Target: Isoform 2 of Nucleoredoxin-like protein 2, from Amniota; the sequence shown may be one domain of it.

Target sequence: MVDVLGGRRLVTREGTVVEAEVALQNKVVALYFAAGRCSPSRDFTPLLCDFYTELVSEARRPAPFEVVFVSADGSAEEMLDFMRELHGSWLALPFHDPYRQ

Starting binder, an 80-residue minibinder: QITLDIIFEMERDARRFARLVLRRGGMRPYRIYVERPENIVEPRSDDVPSLRRFLRVFRRILRVHFGPGHAAAAAAADSQ

Predicted starting complex, target first:
Amino acid sequence: MVDVLGGRRLVTREGTVVEAEVALQNKVVALYFAAGRCSPSRDFTPLLCDFYTELVSEARRPAPFEVVFVSADGSAEEMLDFMRELHGSWLALPFHDPYRQ
Amino acid sequence: QITLDIIFEMERDARRFARLVLRRGGMRPYRIYVERPENIVEPRSDDVPSLRRFLRVFRRILRVHFGPGHAAAAAAADSQ
């Protein structure tokens, strides 16, 4: 039950659209607010990626956990660059979704 | 600036999680979302070393309390 994102769509790093209600059902969700030009974001994202990879992506028994990136980047292009460079295989709110603000 | 909001299905899990994080140190939450769906815990986001320590605690909580077959309810049940 992640009501804060109910009725929204999320995107994978590759651009695939998924329904938030389906993708996040029965999971603990981390909303990750960050921006690619921000030094703390650039320092922390690899740590979160290792964490997610260990517990979810490469785990024999994946934890019921998901990350949803909420970009504070200045453009959709900056958002995508950040995701391609440093992010794990988690989800993101589309750049143009009003919930970003 | 970094913010990491952790959202739980059950309010009791969010409150238990917040207590465990505070007692373990290394993190100082800016806000606990107690007056909305109380499923959100917000660790302090401006200190990467503190967030790294938070991840260590969080990994333990996810493995022990939210693992397959034993959701966070196991830890929450023990606190009831």

Whether each change helps or hurts binding was predicted by computation, as were the structures themselves, and none of it has been confirmed by measurement.

## Mutant 1: position 6

Q: Ile6 sits on the binder's first strand, where its side chain packs against the target's Ala30. What happens with tyrosine in place of Ile6?

A: The swap is predicted to be strongly deleterious, so the parent sequence stays as it was. The model no longer places the binder on the target with any confidence, which leaves no new contacts to read. A likely reason is size: tyrosine is much bulkier than isoleucine, and it brings a polar hydroxyl to a nonpolar contact.

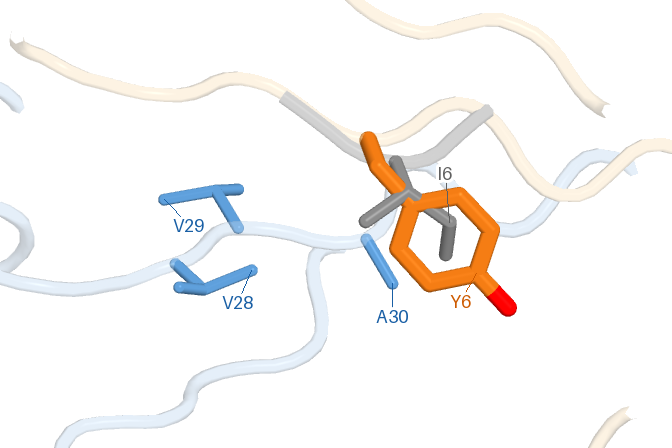
Tyrosine in place of Ile6, with the target's Val28, Val29 and Ala30; the old side chain is gray, the new one orange and the target's residues blue. Here and below, any dashes link polar atoms that lie close in one sampled model; the text counts only contacts that most of the models share.

## Mutant 2: positions 4 and 59

Q: This mutant has two swaps, methionine in place of Leu4 and isoleucine in place of Arg59. Leu4, on the first strand, packs on the target's Ala30, Tyr32 and Phe44. Arg59, on the second helix, lies against Phe51 and Leu55 and forms a salt bridge with the target's Glu54. Can the binder do without both?

A: The pair makes a far poorer predicted binder, and neither swap is kept. Again the predicted placement is too uncertain to give contacts. Isoleucine has no charge to offer Glu54, so losing the salt bridge probably costs something, but the two swaps were made together and their shares can't be separated.

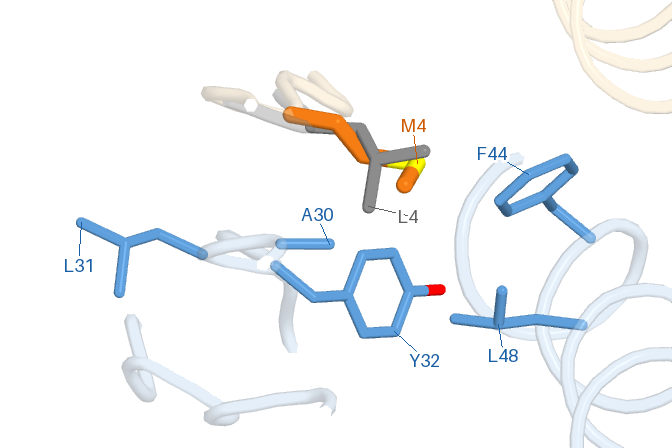
Methionine in place of Leu4, with the target's Ala30, Leu31, Tyr32, Phe44 and Leu48.

## Mutant 3: position 3

Q: Thr3, near the start of the first strand, packs on the target's Phe33, and its backbone hydrogen-bonds with the backbone of that same residue. Does tryptophan in place of Thr3 make more of this neighbor?

A: The swap is predicted to be neutral, and the parent sequence is unchanged. Tryptophan keeps both the packing and the backbone hydrogen bond, while the binder's Asp5 also comes to rest on Phe33. The larger aromatic surface seems to add little, perhaps because the backbone pairing doesn't depend on the side chain.

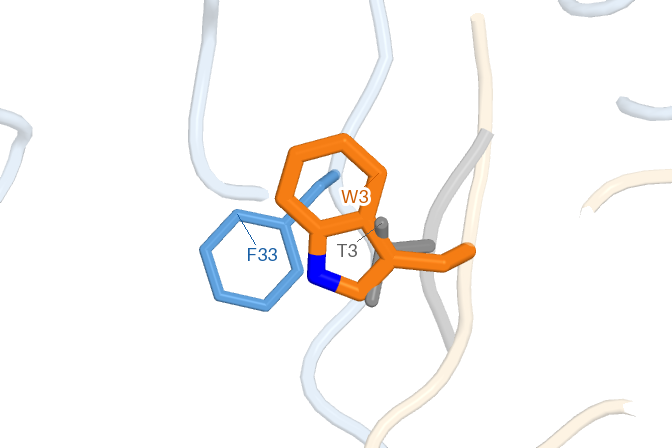
Tryptophan in place of Thr3, with the target's Phe33.

## Mutant 4: positions 7 and 74

Q: Here valine replaces both Ile7 and Ala74. Ile7, on the first strand, packs on the target's Val2 and Leu31 and pairs through its backbone with Val29. Ala74, on the third helix, has no lasting contact with the target. What do two valines do?

A: Together they are predicted to be beneficial, and both are carried forward into the parent sequence. Val7 keeps the old contacts and adds Met1, while Val74 just grazes Asn26. Elsewhere, Pro68 lets go of the target's Arg61. The contact changes are small, and nothing here shows which valine matters more.

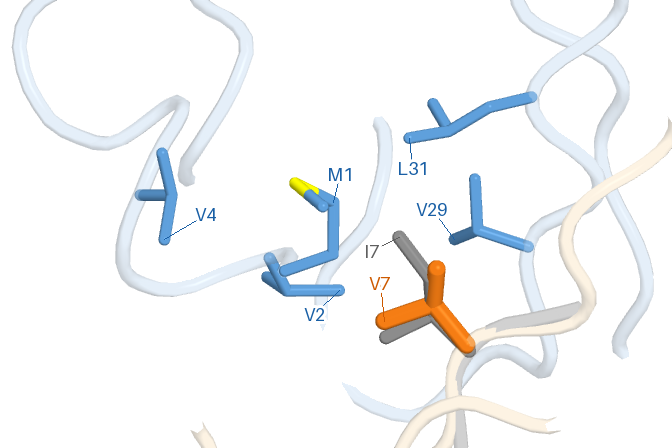
Valine in place of Ile7, with the target's Met1, Val2, Val4, Val29 and Leu31.

## Mutant 5: position 6

Q: Back to Ile6 and its contact with the target's Ala30. Methionine is nonpolar too, but longer and more flexible. How does methionine in place of Ile6 fare?

A: It is a poorer predicted binder, by a plain margin, and isoleucine stays. Met6 still packs on Ala30, so the listed contacts don't explain the loss. One possibility is that a flexible, unbranched side chain fills this spot less well than isoleucine's compact one.

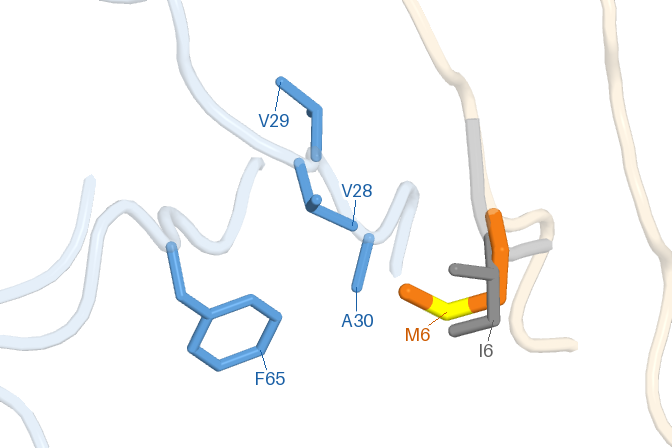
Methionine in place of Ile6, with the target's Val28, Val29, Ala30 and Phe65.

## Mutant 6: position 38

Q: Glu38 lies in a loop and makes no lasting contact with the target. What does asparagine in place of Glu38 change?

A: This swap is predicted to be beneficial, and Asn38 joins the parent sequence. The new side chain packs on the target's Val4, although the binder's Glu9 loses a hydrogen bond to the backbone of Asn26. Asparagine is uncharged, which probably makes it easier to settle beside a nonpolar valine than glutamate.

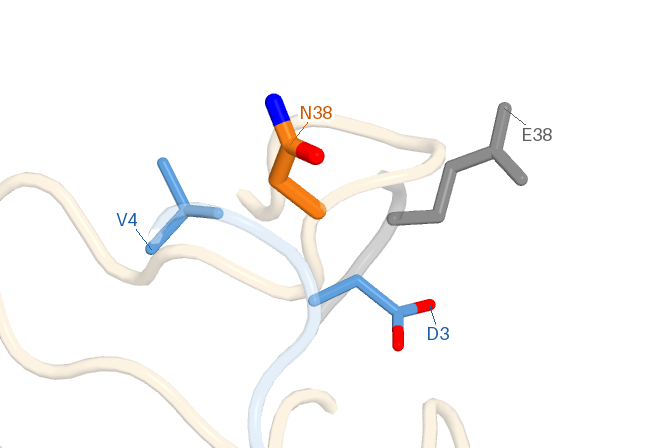
Asparagine in place of Glu38, with the old binder laid onto the new pose and the target's Asp3 and Val4 shown.

## Mutant 7: position 58

Q: Phe58, on the second helix, packs on two of the target's phenylalanines, Phe51 and Phe65. Tyrosine in place of Phe58 adds a single hydroxyl group. Is that a small matter?

A: The swap is predicted to be strongly deleterious, and Phe58 stays. Tyr58 still touches both phenylalanines, but contacts shift elsewhere: Val7 trades Val2 for Met1, Glu9 loses its hydrogen bond to the backbone of Met1, Phe66 leaves Val28, and Pro37 gains Asp3. The likely cause is the polar hydroxyl, which suits these greasy surroundings poorly.

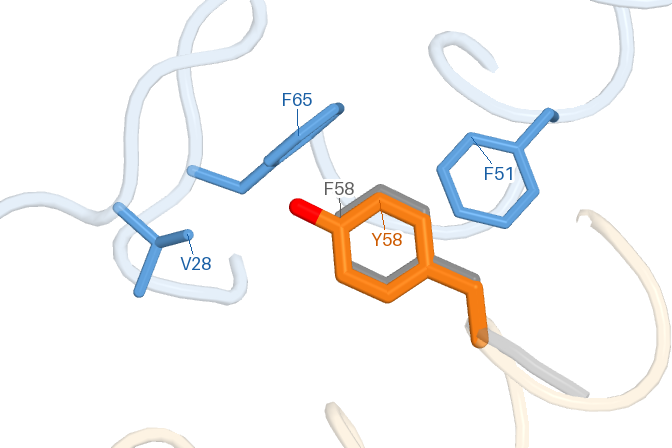
Tyrosine in place of Phe58, with the target's Val28, Phe51 and Phe65.

## Mutant 8: positions 70 and 78

Q: Two swaps fall on the third helix: tyrosine in place of His70 and arginine in place of Asp78. His70 has no steady contact with the target, and Asp78 only brushes Asn26. Can this helix do more?

A: The pair is predicted to be beneficial, and both swaps are carried forward. Tyr70 now packs on the target's Val28 and Pro64, while Arg78 lightly touches Gln25 and Asn26. Glu9 regains its hydrogen bond to the backbone of Asn26, Val48 reaches Phe44, and Val74 settles on Asn26. Tyrosine's large aromatic ring is a plausible source of the gain, though Arg78 may share in it.

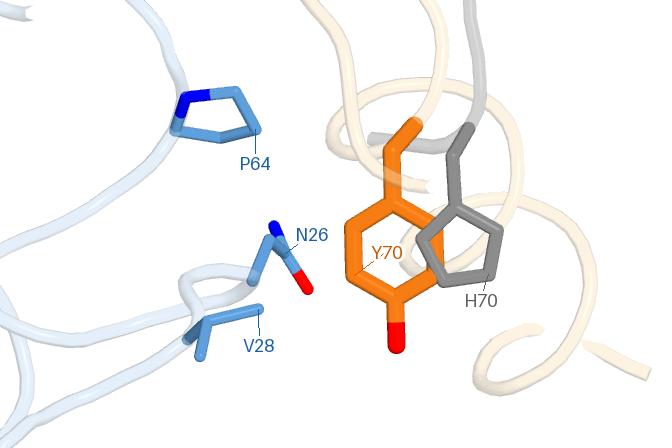
Tyrosine in place of His70, with the target's Asn26, Val28 and Pro64.

## Mutant 9: positions 4 and 55

Q: This mutant puts asparagine in place of Leu4 and histidine in place of Leu55. In the parent sequence, Leu4 packs on the target's Tyr32 and Phe44, and Leu55, on the second helix, nestles among Phe44, Leu47, Leu48 and Phe51. Will polar side chains do here?

A: The double mutant is a far poorer predicted binder, and both leucines remain. No trustworthy placement on the target survives. Both new side chains are polar where the old ones met mostly nonpolar neighbors, which probably explains the loss, though not how it divides between them.

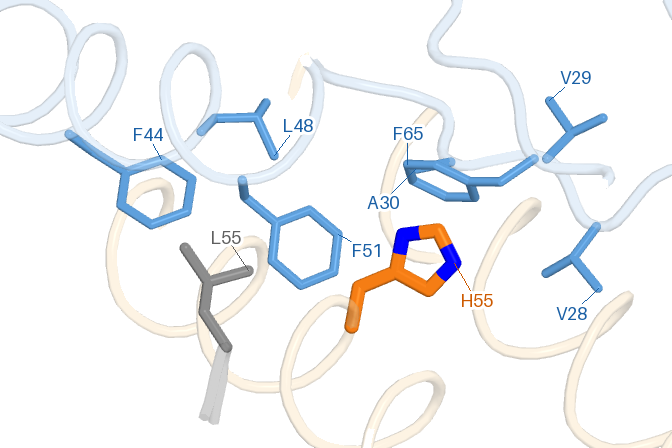
Histidine in place of Leu55, with the mutant laid onto the parent's pose and the target's Val28, Val29, Ala30, Phe44, Leu48, Phe51 and Phe65 shown.

## Mutant 10: position 3

Q: Thr3 still packs on the target's Phe33 and pairs with it through the backbone. Does isoleucine in place of Thr3, a more nonpolar choice, improve matters?

A: The model sees essentially no difference, so threonine is kept. Ile3 holds both contacts with Phe33, and Glu9 additionally packs on Val2. As with tryptophan, the backbone pairing survives the change of side chain, which may be why the effect is so small.

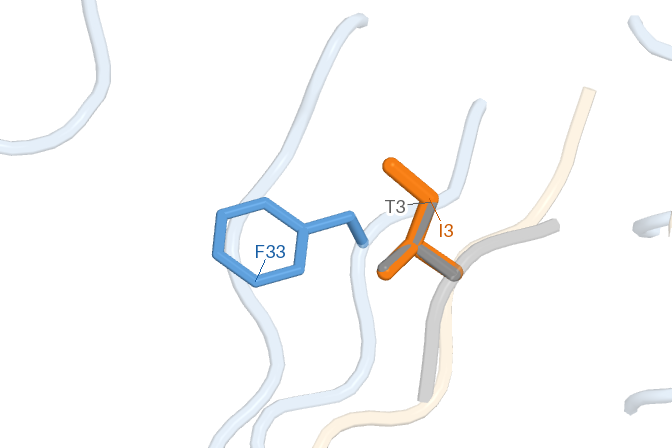
Isoleucine in place of Thr3, with the target's Phe33.

## Mutant 11: positions 7 and 9

Q: Now isoleucine goes in place of Val7 and aspartate in place of Glu9. Val7 packs on the target's Leu31 and pairs through its backbone with Val29. Glu9, in the loop after the strand, packs on Met1, and its side chain hydrogen-bonds to the backbone of Asn26. What is the net effect?

A: Taken together, the swaps are predicted to be neutral, and neither is adopted. Ile7 reaches Met1 and Val2 as well as Leu31. Asp9 keeps the hydrogen bond to Asn26 but no longer packs on Met1, as might be expected of a shorter side chain. A small gain and a small loss could be canceling out, but this mutant can't show it.

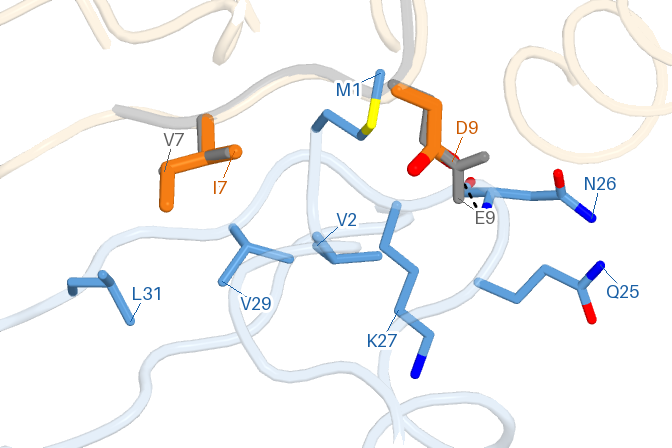
Isoleucine in place of Val7 and aspartate in place of Glu9, with the target's Met1, Val2, Gln25, Asn26, Lys27, Val29 and Leu31.

## Mutant 12: positions 3 and 9

Q: Serine in place of Thr3 is combined with aspartate in place of Glu9. Thr3 has its packing and backbone pairing with the target's Phe33; Glu9 has Met1 and the backbone of Asn26. Does trimming both side chains matter?

A: Hardly, according to the prediction: the mutant is neutral, and the parent sequence stands. Ser3 keeps the backbone hydrogen bond but loses the packing, as its smaller size would suggest, and Asp9 again keeps Asn26 and gives up Met1. Leu4 and Val48 both lose Phe44, while Phe8 gains a backbone hydrogen bond with Met1 and Phe58 gains Val28.

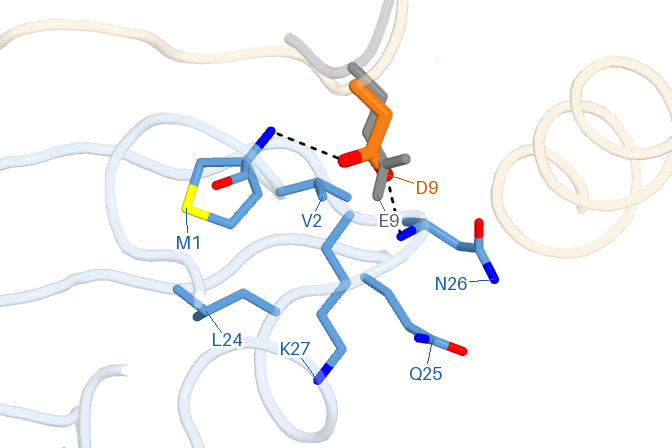
Aspartate in place of Glu9, with the target's Met1, Val2, Leu24, Gln25, Asn26 and Lys27.

## Mutant 13: positions 38 and 66

Q: Two loop residues change here, with glutamine in place of Asn38 and lysine in place of Phe66. Asn38 packs on the target's Val4, and Phe66 packs on Val28. How much rests on these loops?

A: The pair is predicted to be strongly deleterious, and neither swap is kept. Gln38 only grazes Val2, and Lys66 has no steady contact at all. Val48, Pro68 and Tyr70 also lose Asp43, Arg61 and Pro64 in turn, against small gains by Phe58 on Val28 and Leu62 on Leu55. A charged lysine is a poor stand-in for an aromatic ring beside valine, so it may well carry much of the cost, but the swaps were not tested apart.

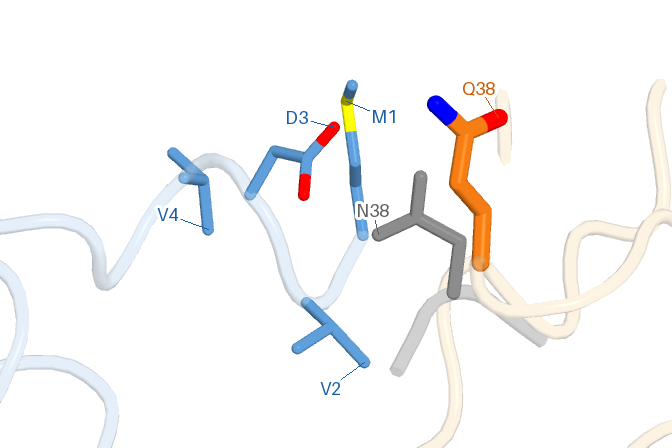
Glutamine in place of Asn38, with the target's Met1, Val2, Asp3 and Val4.

## Mutant 14: position 3

Q: Position 3 has the same two links to the target's Phe33 as before. What about a longer polar side chain, glutamine in place of Thr3?

A: This one is predicted to be neutral too, and threonine remains. Gln3 both packs on Phe33 and keeps the backbone hydrogen bond. With the contacts unchanged, a flat result is no surprise.

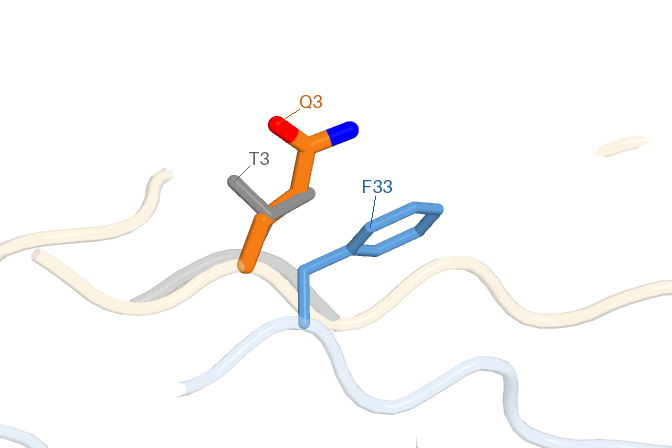
Glutamine in place of Thr3, with the target's Phe33.

## Mutant 15: positions 9 and 70

Q: Leucine in place of Glu9 comes together with phenylalanine in place of Tyr70. Glu9 packs on the target's Met1 and hydrogen-bonds to the backbone of Asn26; Tyr70 packs on Val28 and Pro64. Is a less polar pair an improvement?

A: It is a poorer predicted binder, plainly so, and the parent sequence keeps Glu9 and Tyr70. Leu9 has only a faint contact with Met1, and Phe70 holds Val28 and Pro64 more loosely. Leucine's side chain can't hydrogen-bond, so the link to Asn26 is gone, a likely part of the loss. How much comes from position 70 is unknown.

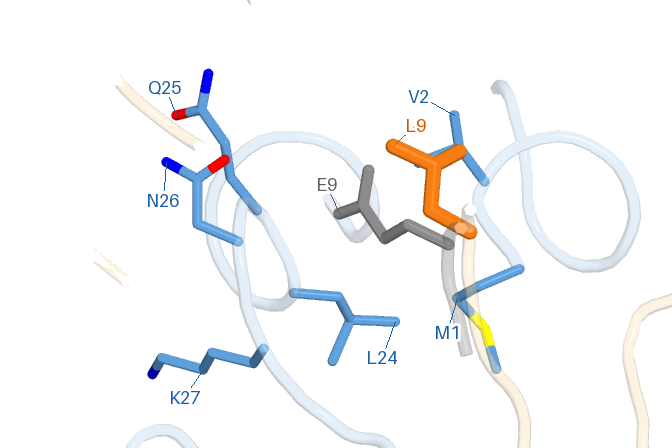
Leucine in place of Glu9, with the target's Met1, Val2, Leu24, Gln25, Asn26 and Lys27.

## Mutant 16: position 4

Q: Leu4 has so far changed only alongside other residues. Serine in place of Leu4 tests it alone, against the target's Tyr32 and Phe44. What does the strand lose?

A: A great deal: the swap is predicted to be strongly deleterious, and Leu4 stays. The model can't settle on a placement for the mutant. Serine is small and polar, so it probably can't replace the nonpolar bulk that leucine sets against these two aromatic residues.

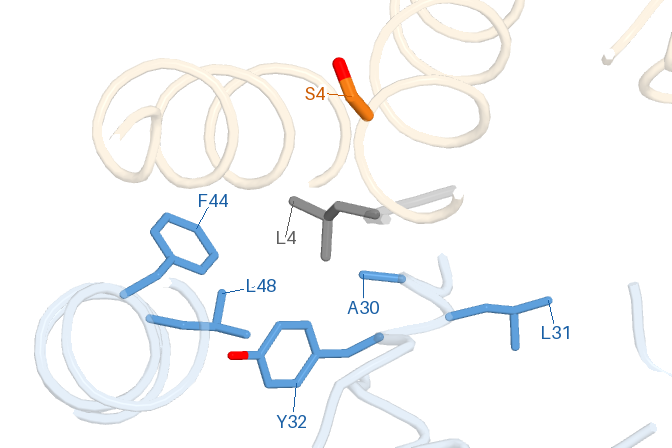
Serine in place of Leu4, with the mutant laid onto the parent's pose and the target's Ala30, Leu31, Tyr32, Phe44 and Leu48 shown.

## Mutant 17: position 55

Q: Leu55 is also tested alone, with phenylalanine in its place. The leucine packs on the target's Phe44, Leu47, Leu48 and Phe51. Is there room for a larger nonpolar side chain?

A: Apparently not, as this is a far poorer predicted binder, and leucine is retained. Phe55 keeps three of the four contacts but loses Leu47. Ile2 also loses Tyr32 and Ser41, and Leu4 loses Phe44, while Ala71 gains Pro64. The bulkier ring probably fits this crowded spot badly and disturbs its neighbors.

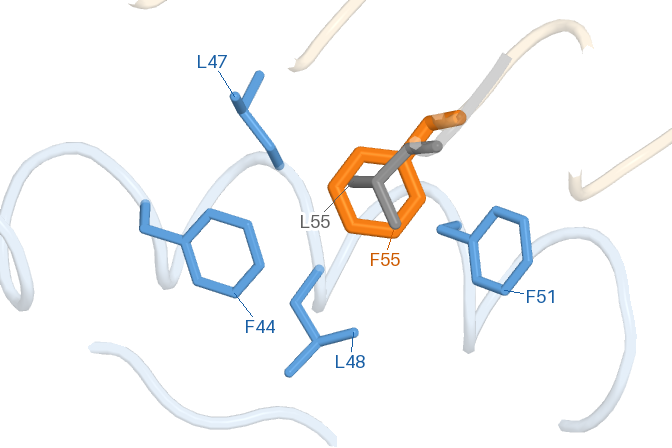
Phenylalanine in place of Leu55, with the target's Phe44, Leu47, Leu48 and Phe51.

## Mutant 18: position 63

Q: Arg63, on the second helix, forms a salt bridge with the target's Glu54 and packs on Leu55. Leucine in place of Arg63 gives up the charge. Is that a fair trade?

A: The prediction says it is beneficial, and Leu63 enters the parent sequence. The new side chain still packs on Leu55, Arg59 now packs on Glu54, and Glu9 gains Val2. Leucine is a natural match for another leucine, and Arg59 still offers Glu54 a positive charge, which may be why the lost salt bridge is affordable.

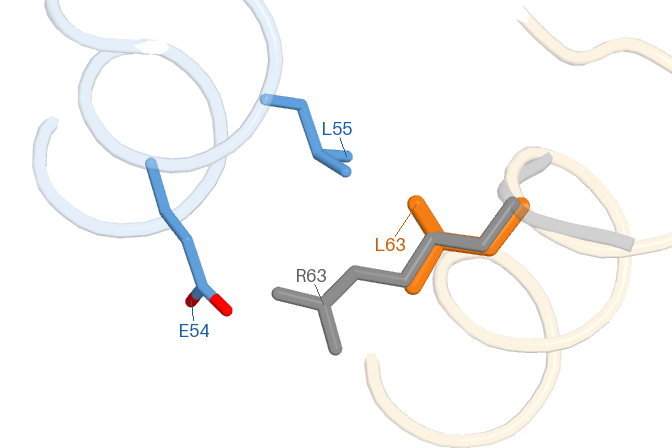
Leucine in place of Arg63, with the target's Glu54 and Leu55.

## Mutant 19: position 3

Q: Isoleucine in place of Thr3 returns, this time in a parent sequence that carries Leu63. Thr3 still packs on and pairs with the target's Phe33. Does the new background change the answer?

A: It does: the swap is now predicted to be deleterious, by a plain margin, and threonine stays. Ile3 keeps both links to Phe33, and the only listed loss is Glu9's contact with Val2. That is thin evidence, and the contacts don't really explain the shift.

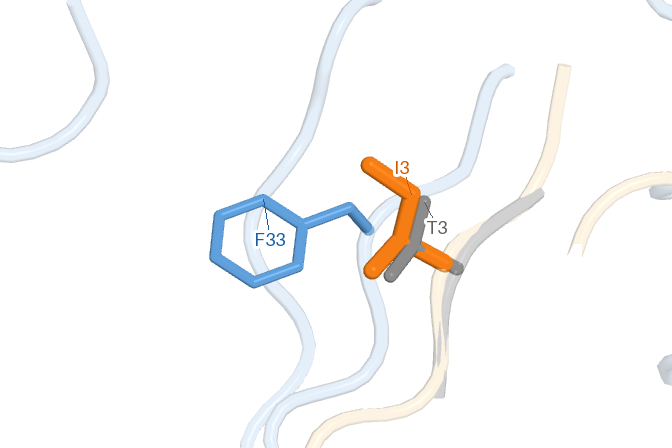
Isoleucine in place of Thr3, with the target's Phe33.

## The final design

The best design is the parent sequence that came out of mutant 18. It carries Val7, Asn38, Leu63, Tyr70, Val74 and Arg78, and it is a far better predicted binder than the starting one.

Final sequence: QITLDIVFEMERDARRFARLVLRRGGMRPYRIYVERPNNIVEPRSDDVPSLRRFLRVFRRILLVHFGPGYAAAVAAARSQ

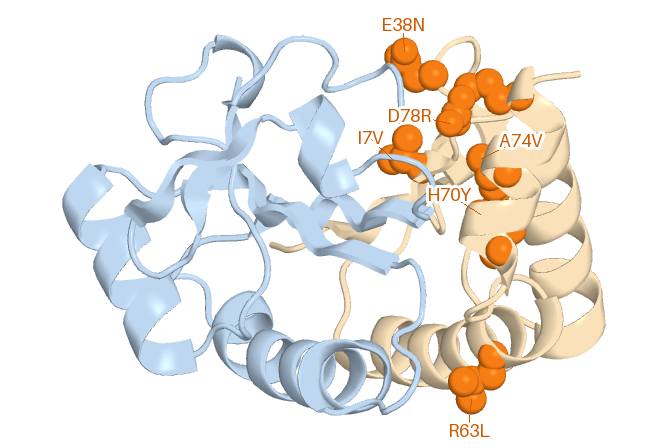
The whole final complex, with the target in pale blue, the binder in pale orange and the side chains that differ from the start as orange spheres.

## What this target wants from a binder

The predictions favor a first strand that pairs by backbone with the target's Val29, Leu31 and Phe33, and that carries nonpolar side chains at positions 4 and 6. Leu4 has no good substitute among those tried: serine fails alone, and methionine and asparagine fail in company. Ile6 is preferred over both tyrosine and methionine. Position 7 takes valine or isoleucine, with no clear winner. Position 3 is forgiving, though isoleucine there loses out in the latest background.

The second helix needs well-fitted nonpolar side chains facing Phe44, Leu47, Leu48, Phe51 and Phe65. Leucine suits position 55, where phenylalanine is predicted to be costly, and phenylalanine suits position 58, where even one added hydroxyl hurts. Leucine at 63 is favored over arginine, with Arg59 left to answer Glu54's charge.

Around the edge, the needs are more mixed. Asparagine at 38 is favored over glutamate. An acidic side chain at 9 can hydrogen-bond to the target's backbone, and aspartate seems to serve about as well as glutamate. Tyrosine at 70 and phenylalanine at 66 both look useful near Val28, but they were only tested alongside other swaps, so that advice is tentative, as it is for Val74 and Arg78.

What to avoid, then, is polar groups in the nonpolar center, extra bulk where the fit is already close, and the loss of the few polar links at the rim.